# Fitting a helical minibinder to an NTF2 family protein

How can one small protein complement both a cluster of charged side chains and an exposed stretch of β-sheet? This site, on a nuclear transport factor 2 family protein from Aestuariivirga sp., presented both. Its charges needed partners or access to water, while its strands mixed small alanines with bulkier neighbours to form an uneven surface.

Target sequence: MGLDPVALVVSYHKALNRYDAEEVKRFFAPDARYLSPGVNGAIAGRDAIIAAFSAYFAEHPDQHAVDESIVALNPCAARSVWRLAATSTSTGEAYERRGTETVTFDESGLIVSVVVEDQ

Starting minibinder, 93 residues: SLKQQEKKAKLIRVLEIIIELKERLGLDSDEYEELLEAVEENPNFTKSDAIDSMRDIKKALRELDDKLEENADDEEGEELMRELSEAIYDLIQ

Modelled complex:
């Protein structure tokens, strides 16, 4: 009776690629933490994380990410190797990001931690 | 320009895959067929048009993802979704 963290990450990333903030919100525990190089430190709490995603979606209206691999680290965590394409709204130029993402879940399957590392 | 013609061709490819998936899954593809025709007939297509189409593409992704989850053993449908995801990535580049 364990979680399937790889399947959960797949579903979470599909919601992100659809820019569906309401669906993305449902993946997160209320006290989840989100760490990315693009923020100074961690974003704490589901509401703050979703606000950051909403702002990010507005700034990058055509963003799309592809997972090159997703592997389980343990029964409650998975790591994705990803690449992302987007257009800069300020320059109009396409750009690419690559990196890894480690997503950790609580026992109910809600995200409690996301750690993003850019390449 | 050549870059704008490349973007147009990539958008056409994305829309063609969306239409194929919708037809495979028994969904109404008329709106995307109309969009495909409008793109094909646009002599003044620009990069901005490709960006504007992303909203329609993201909406199609939701419908297609939901329908494929209902048909969990459709390996060919899942392969087309992977092709769609790669085509969207290429369009943005």
């Amino acid at each position: 009776m364990g979680l399937d963290p790889v399947a959960l990450v797949v579903s979470y990333h599909k919601a992100l690629n659809r820019y569906d903030a309401e669906e993305v919100k449902r993946f997160f525990a209320p006290d989840a933490r989100y760490l990315s190089p693009g923020v100074n430190g961690a974003i704490a709490g589901r509401d703050a994380i979703i606000a950051a995603f909403s702002a990010y979606f507005a700034e990058h209206p055509d963003q799309h990410a592809v997972d090159e691999s997703i592997v389980a680290l343990n029964p409650c965590a998975a790591r994705s190797v990803w690449r992302l394409a987007a257009t800069s709204t300020s320059t109009g130029e396409a750009y690419e990001r690559r990196g890894t993402e480690t997503v950790t879940f609580d026992e109910s399957g809600l995200i409690v931690s996301v750690v993003v590392e850019d390449q | 320009s050549l870059k704008q013609q490349e973007k147009k061709a990539k958008l056409i490819r994305v829309l063609e895959i969306i239409i194929e998936l919708k037809e495979r899954l028994g969904l109404d593809s008329d709106e995307y067929e109309e969009l495909l025709e409008a793109v094909e007939e646009n002599p003044n297509f620009t990069k901005s048009d490709a960006i504007d189409s992303m909203r329609d593409i993201k909406k199609a992704l939701r419908e297609l993802d939901d329908k494929l989850e209902e048909n969990a053993d459709d390996e060919e449908g899942e392969e087309l979704m992977r092709e769609l995801s790669e085509a969207i990535y290429d369009l943005i580049q």

All structures, and all effects on binding, were computed rather than measured. Each candidate was made from the template, meaning the best design up to that point, and substitutions always refer to the binder.

## 1. I51->F

The predicted effect of I51->F was neutral, and isoleucine stayed. On the binder's third helix, I51 had rested against target T87, whereas phenylalanine lay against target D62. Binder K47 also lost its hydrogen bond to the backbone of target G92. The larger side chain apparently relocated contact without improving it.

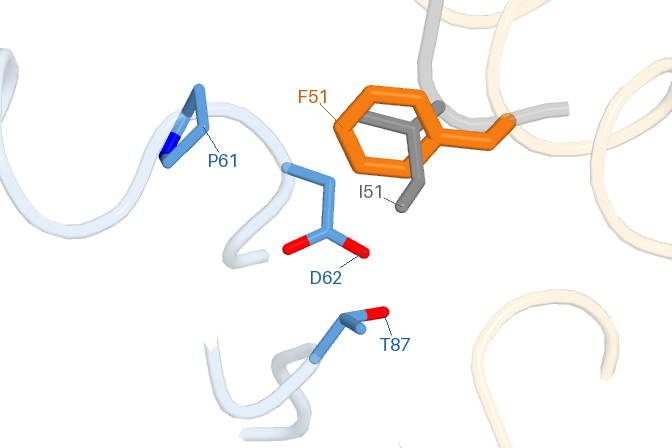
I51->F beside target P61, D62 and T87, with the old side chain gray, the new one orange and target residues blue. These views use one predicted model apiece and draw its polar contacts as dashes; the discussion ignores those that don't recur across predictions.

## 2. K22->F and I92->V

Together, K22->F and I92->V were expected to help, and both entered the template. Position 22, on helix 1, made no lasting target contact in either form. On helix 4, the smaller valine kept isoleucine's packing against target D62, A85 and A86 but gave up H64. The contacts did not explain the gain, and neither substitution could be credited alone.

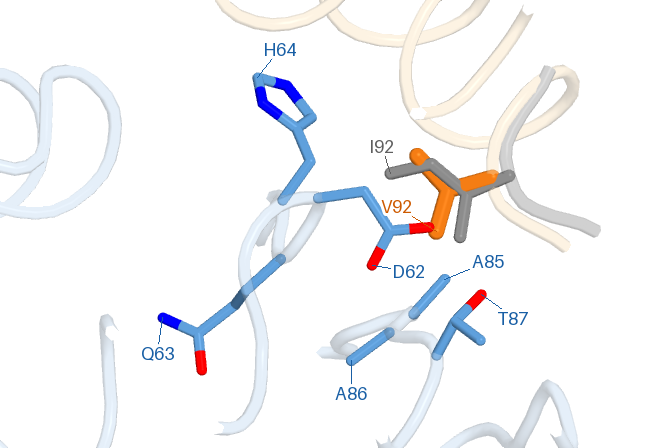
I92->V among target D62, H64, A85 and A86.

## 3. V92->Y

V92->Y had a strongly negative predicted effect and was dropped. Valine had nestled against target D62, A85 and A86; with tyrosine, the binder could not be placed reliably. The large ring was probably more than this spot could accommodate.

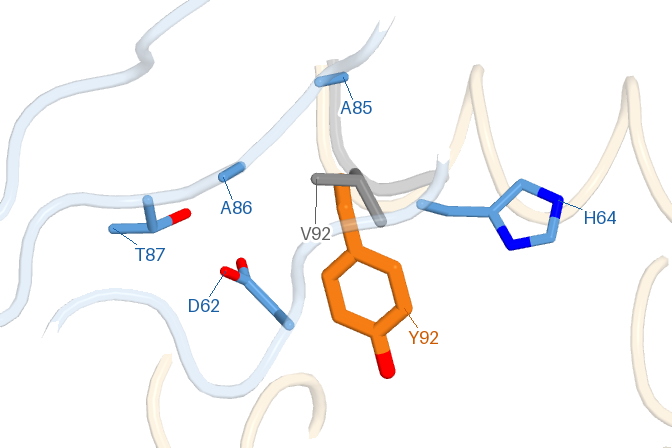
V92->Y near target D62, A85 and A86.

## 4. S85->D

For S85->D, on helix 4, the predicted effect was positive, so aspartate was carried forward. Serine had hydrogen-bonded to target H64 through both backbone and side chain. Aspartate kept only the side-chain bond, and binder K58 stopped packing against target N17. A charged carboxylate may simply be a better partner for that histidine than a hydroxyl.

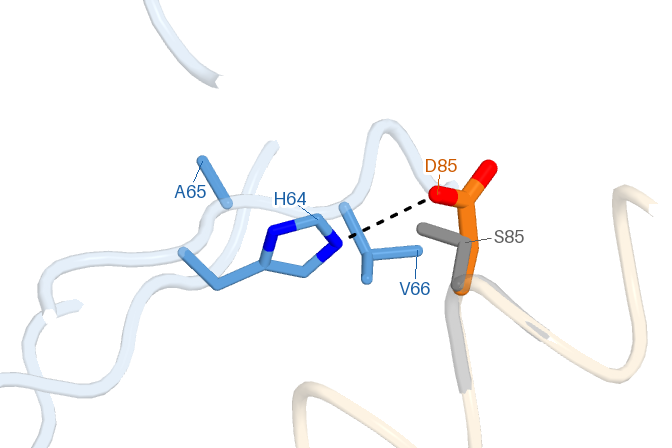
S85->D alongside target H64, A65 and V66.

## 5. R62->K

R62->K, on helix 3, was expected to make little difference, leaving the template unchanged. Arginine had formed a salt bridge with target D20 while lying against the like-charged target R18. Lysine did both and added a bridge to target E23, but no longer packed against D20. Gain and loss may have cancelled.

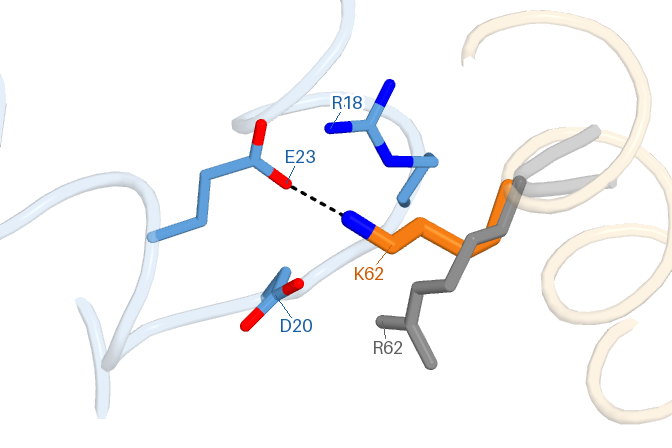
R62->K with target R18, D20 and E23.

## 6. K58->R, L61->F, D65->E and D85->R

Combining K58->R, L61->F, D65->E and D85->R was expected to hurt badly, and the set was discarded. In the template, K58 had hydrogen-bonded to the backbone of target N17 and Q63, L61 and D65 had engaged target R18, and D85 had bonded to target H64. No dependable model of the new complex emerged, so the blame could not be divided.

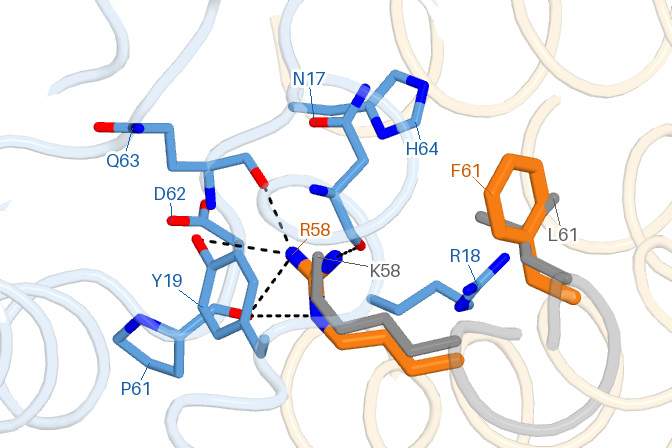
K58->R and L61->F near target N17, R18, Y19 and Q63.

## 7. K58->R, L61->K, E86->R and Y89->H

The predicted effect of K58->R, L61->K, E86->R and Y89->H was sharply negative, so the template stood. R58 found hydrogen bonds to target Y19 and the P61 backbone. However, K61 only grazed target R18, where leucine had packed, and R86 forfeited the salt bridge to target R83. Both put positive charge near an arginine, plausibly causing repulsion. H89 kept part of tyrosine's footprint on the sheet but lost target V66 and the hydrogen bond to the L84 backbone.

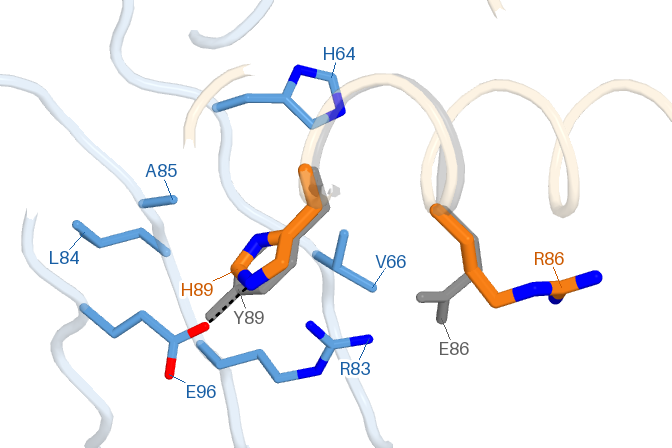
Y89->H and E86->R facing target V66, R83, L84 and E96.

## 8. I51->L and I88->L

I51->L with I88->L was expected to hurt considerably, and the pair was rejected. Position 51 moved from target T87 to P61 and D62, while position 88, on helix 4, still touched target H64. Elsewhere, some contacts formed, but binder R62 lost its bridge to target D20 and binder D65 left target K14. Leucine branches farther from the backbone than isoleucine, which may have shifted how the helices sat.

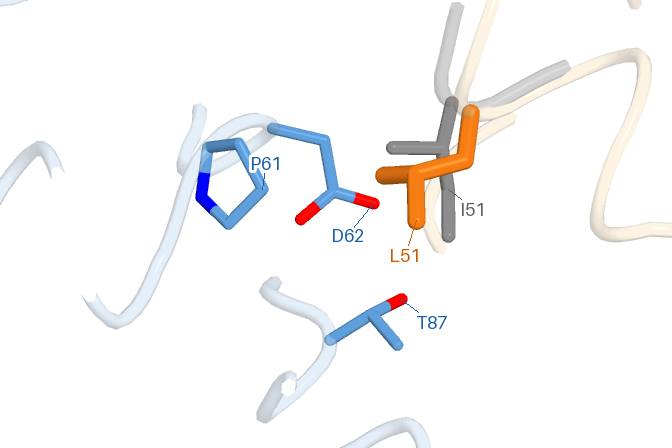
I51->L next to target P61, D62 and T87.

## 9. V92->L and Q93->N

V92->L plus Q93->N produced a large negative predicted effect, and neither was kept. Leucine reached target Q63 and H64 but lost A86. At the binder's tip, glutamine had hydrogen-bonded to target E96, which the shorter asparagine merely brushed. Binder I51 and L61 lost packing too. Crowding at 92, reduced reach at 93, or both could have been responsible.

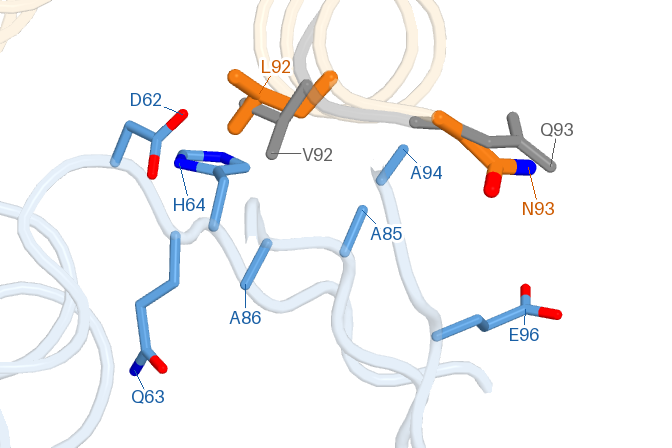
V92->L and Q93->N around target H64, A85, A86 and E96.

## 10. D85->S and Y89->M

D85->S and Y89->M were jointly expected to hurt and were set aside. Serine made only faint contact with target H64, where aspartate had hydrogen-bonded. Methionine still covered the sheet but lacked tyrosine's hydrogen bonds to target E96 and the L84 backbone. Because this candidate also reversed an earlier gain, methionine's own cost remained unclear.

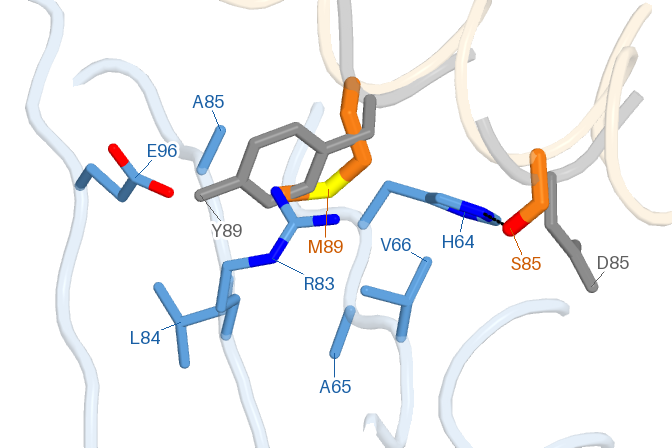
Y89->M and D85->S over target H64, V66, L84 and E96.

## 11. E23->K, K47->L, R62->K and M81->Y

With E23->K, K47->L, R62->K and M81->Y, the predicted effect was positive, and all four joined the template. Binder position 23, on helix 1, had no persistent target contact before or after. L47, on helix 3, gave up lysine's bond to target G92, and K62 bridged to target E23 instead of D20. On helix 4, Y81 leaned against target K14, where methionine had made no regular contact. Aromatic rings pack well along lysine's carbon chain, so this may have contributed, though it was never tested alone.

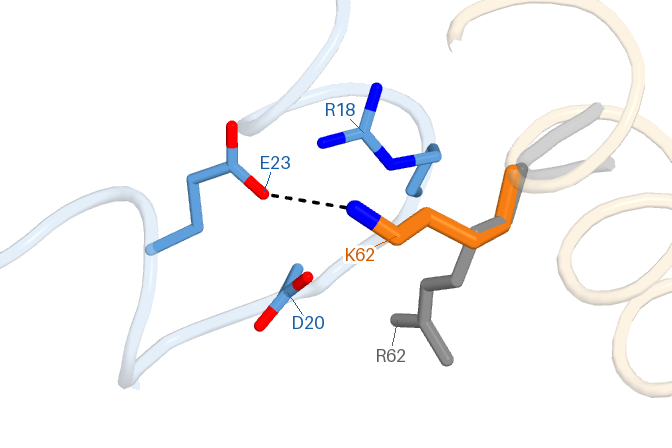
R62->K amid target R18, D20 and E23.

## 12. I51->L and K58->R

Pairing I51->L with K58->R was expected to help, and this candidate became the template. Leucine retained target P61 and D62 while releasing T87. Arginine preserved the packing against target R18 and Y19, but hydrogen-bonded to the backbone of P61 instead of N17 and Q63. Its broad guanidinium group may suit that loop, although neither substitution was isolated. Both had appeared in much poorer candidates, a reminder that a combination's result need not apply to each member.

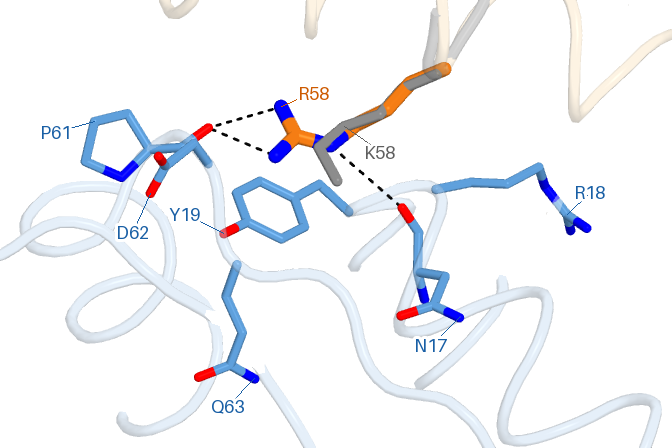
K58->R beside target N17, R18, Y19, P61 and Q63.

## 13. L47->M

L47->M was expected neither to help nor to hurt, so leucine remained. Neither side chain touched the target consistently, which probably explains the indifference.

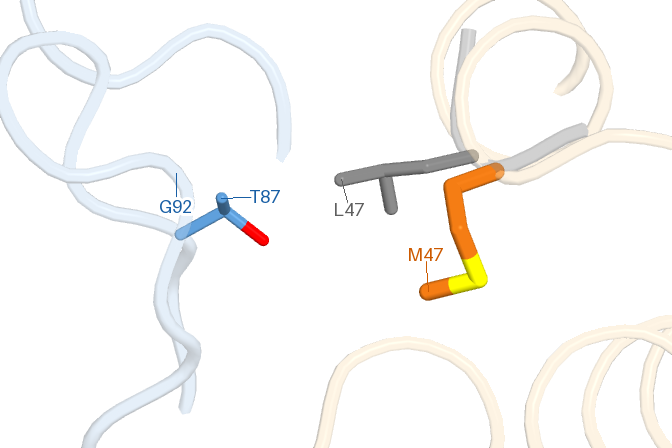
L47->M shown with target T87 and G92.

## 14. D65->K

The charge reversal D65->K, on helix 3, had a negative predicted effect and was not adopted. Aspartate had packed against target K14 and formed a salt bridge with R18. Lysine touched target R18 and E23 without bridging, and binder K62 lost its own bridge to target E23. This basic patch appeared to prefer an acidic partner.

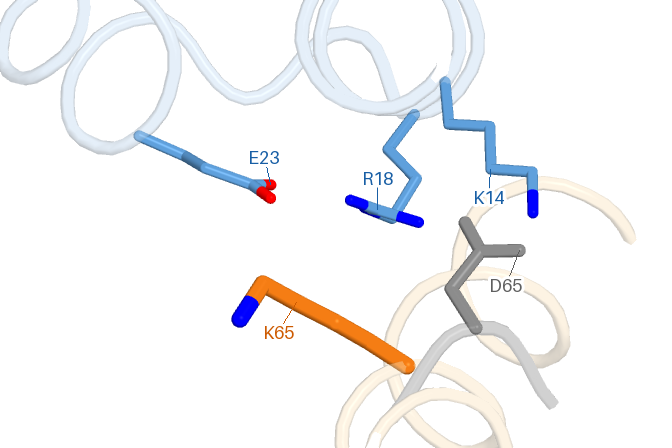
D65->K opposite target K14, R18 and E23.

## 15. Y89->E

Y89->E was expected to hurt severely, and tyrosine stayed. It had spanned target V66, R83, L84, A85 and E96, with hydrogen bonds to E96 and the L84 backbone. Glutamate reached only V66 and R83. It formed a salt bridge with target R83, but binder E86 lost its bridge to the same residue. Swapping one ion pair for another seemingly could not repay the loss of the ring and hydroxyl.

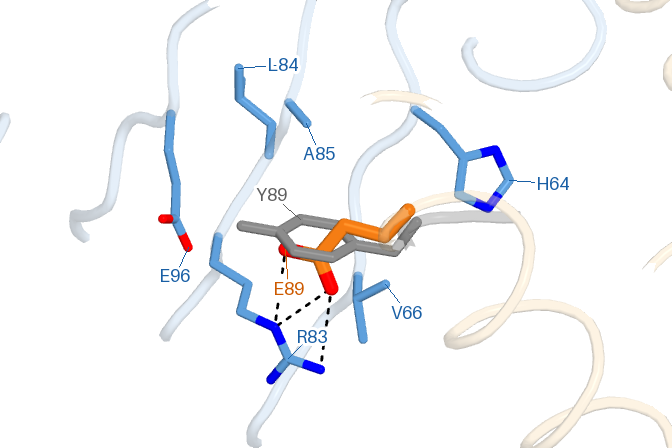
Y89->E against target V66, R83, L84, A85 and E96.

## 16. L51->M, D65->T, Y81->I and Y89->E

For L51->M, D65->T, Y81->I and Y89->E, the predicted effect was heavily negative, and the template was retained. The original residues had engaged the target's P61 and D62 loop, its K14 and R18 patch, and its sheet. The new complex was too uncertain for contacts to be read. Y89->E had been damaging alone and may have been enough here.

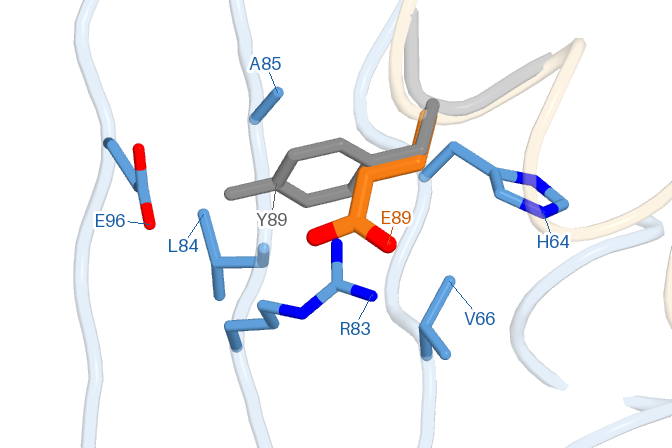
Y89->E laid onto the earlier design's pose, with target V66, R83, L84 and E96.

## What this target wants from a binder

The best design overall was candidate 12: SLKQQEKKAKLIRVLEIIIELFKRLGLDSDEYEELLEAVEENPNFTLSDALDSMRDIRKALKELDDKLEENADDEEGEELYRELDEAIYDLVQ

It carried K22->F, E23->K, K47->L, I51->L, K58->R, R62->K, M81->Y, S85->D and I92->V. Its interface was confidently modelled, and its predicted binding was far better than the starting design's.

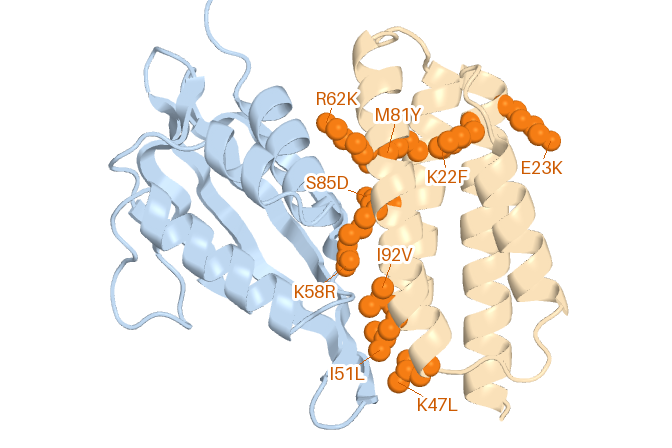
The final complex, with the target pale blue, the binder pale orange and side chains that differ from the start as orange spheres.

On helix 4, the predictions favored tyrosine at 89, combining broad sheet coverage with hydrogen bonds, and aspartate at 85 for target H64. A compact valine at 92 suited the surface around target A85 and A86. Supporting contacts, never tested individually, paired binder Y81 with target K14, E86 with target R83, I88 with target H64 and Q93 with target E96.

On helix 3, they favored an acid at 65 facing target K14 and R18. The best design also set L51 and M54 against the loop around target D62, R58 at the target P61 backbone, and L61 against target R18. Either lysine or arginine served at 62, near the target's acidic residues.

The predictions argued against a bulky aromatic at 92, an acid at 89 and positive charge at 65. Less directly, they discouraged positive charge at 61 or 86, where the target already presents an arginine.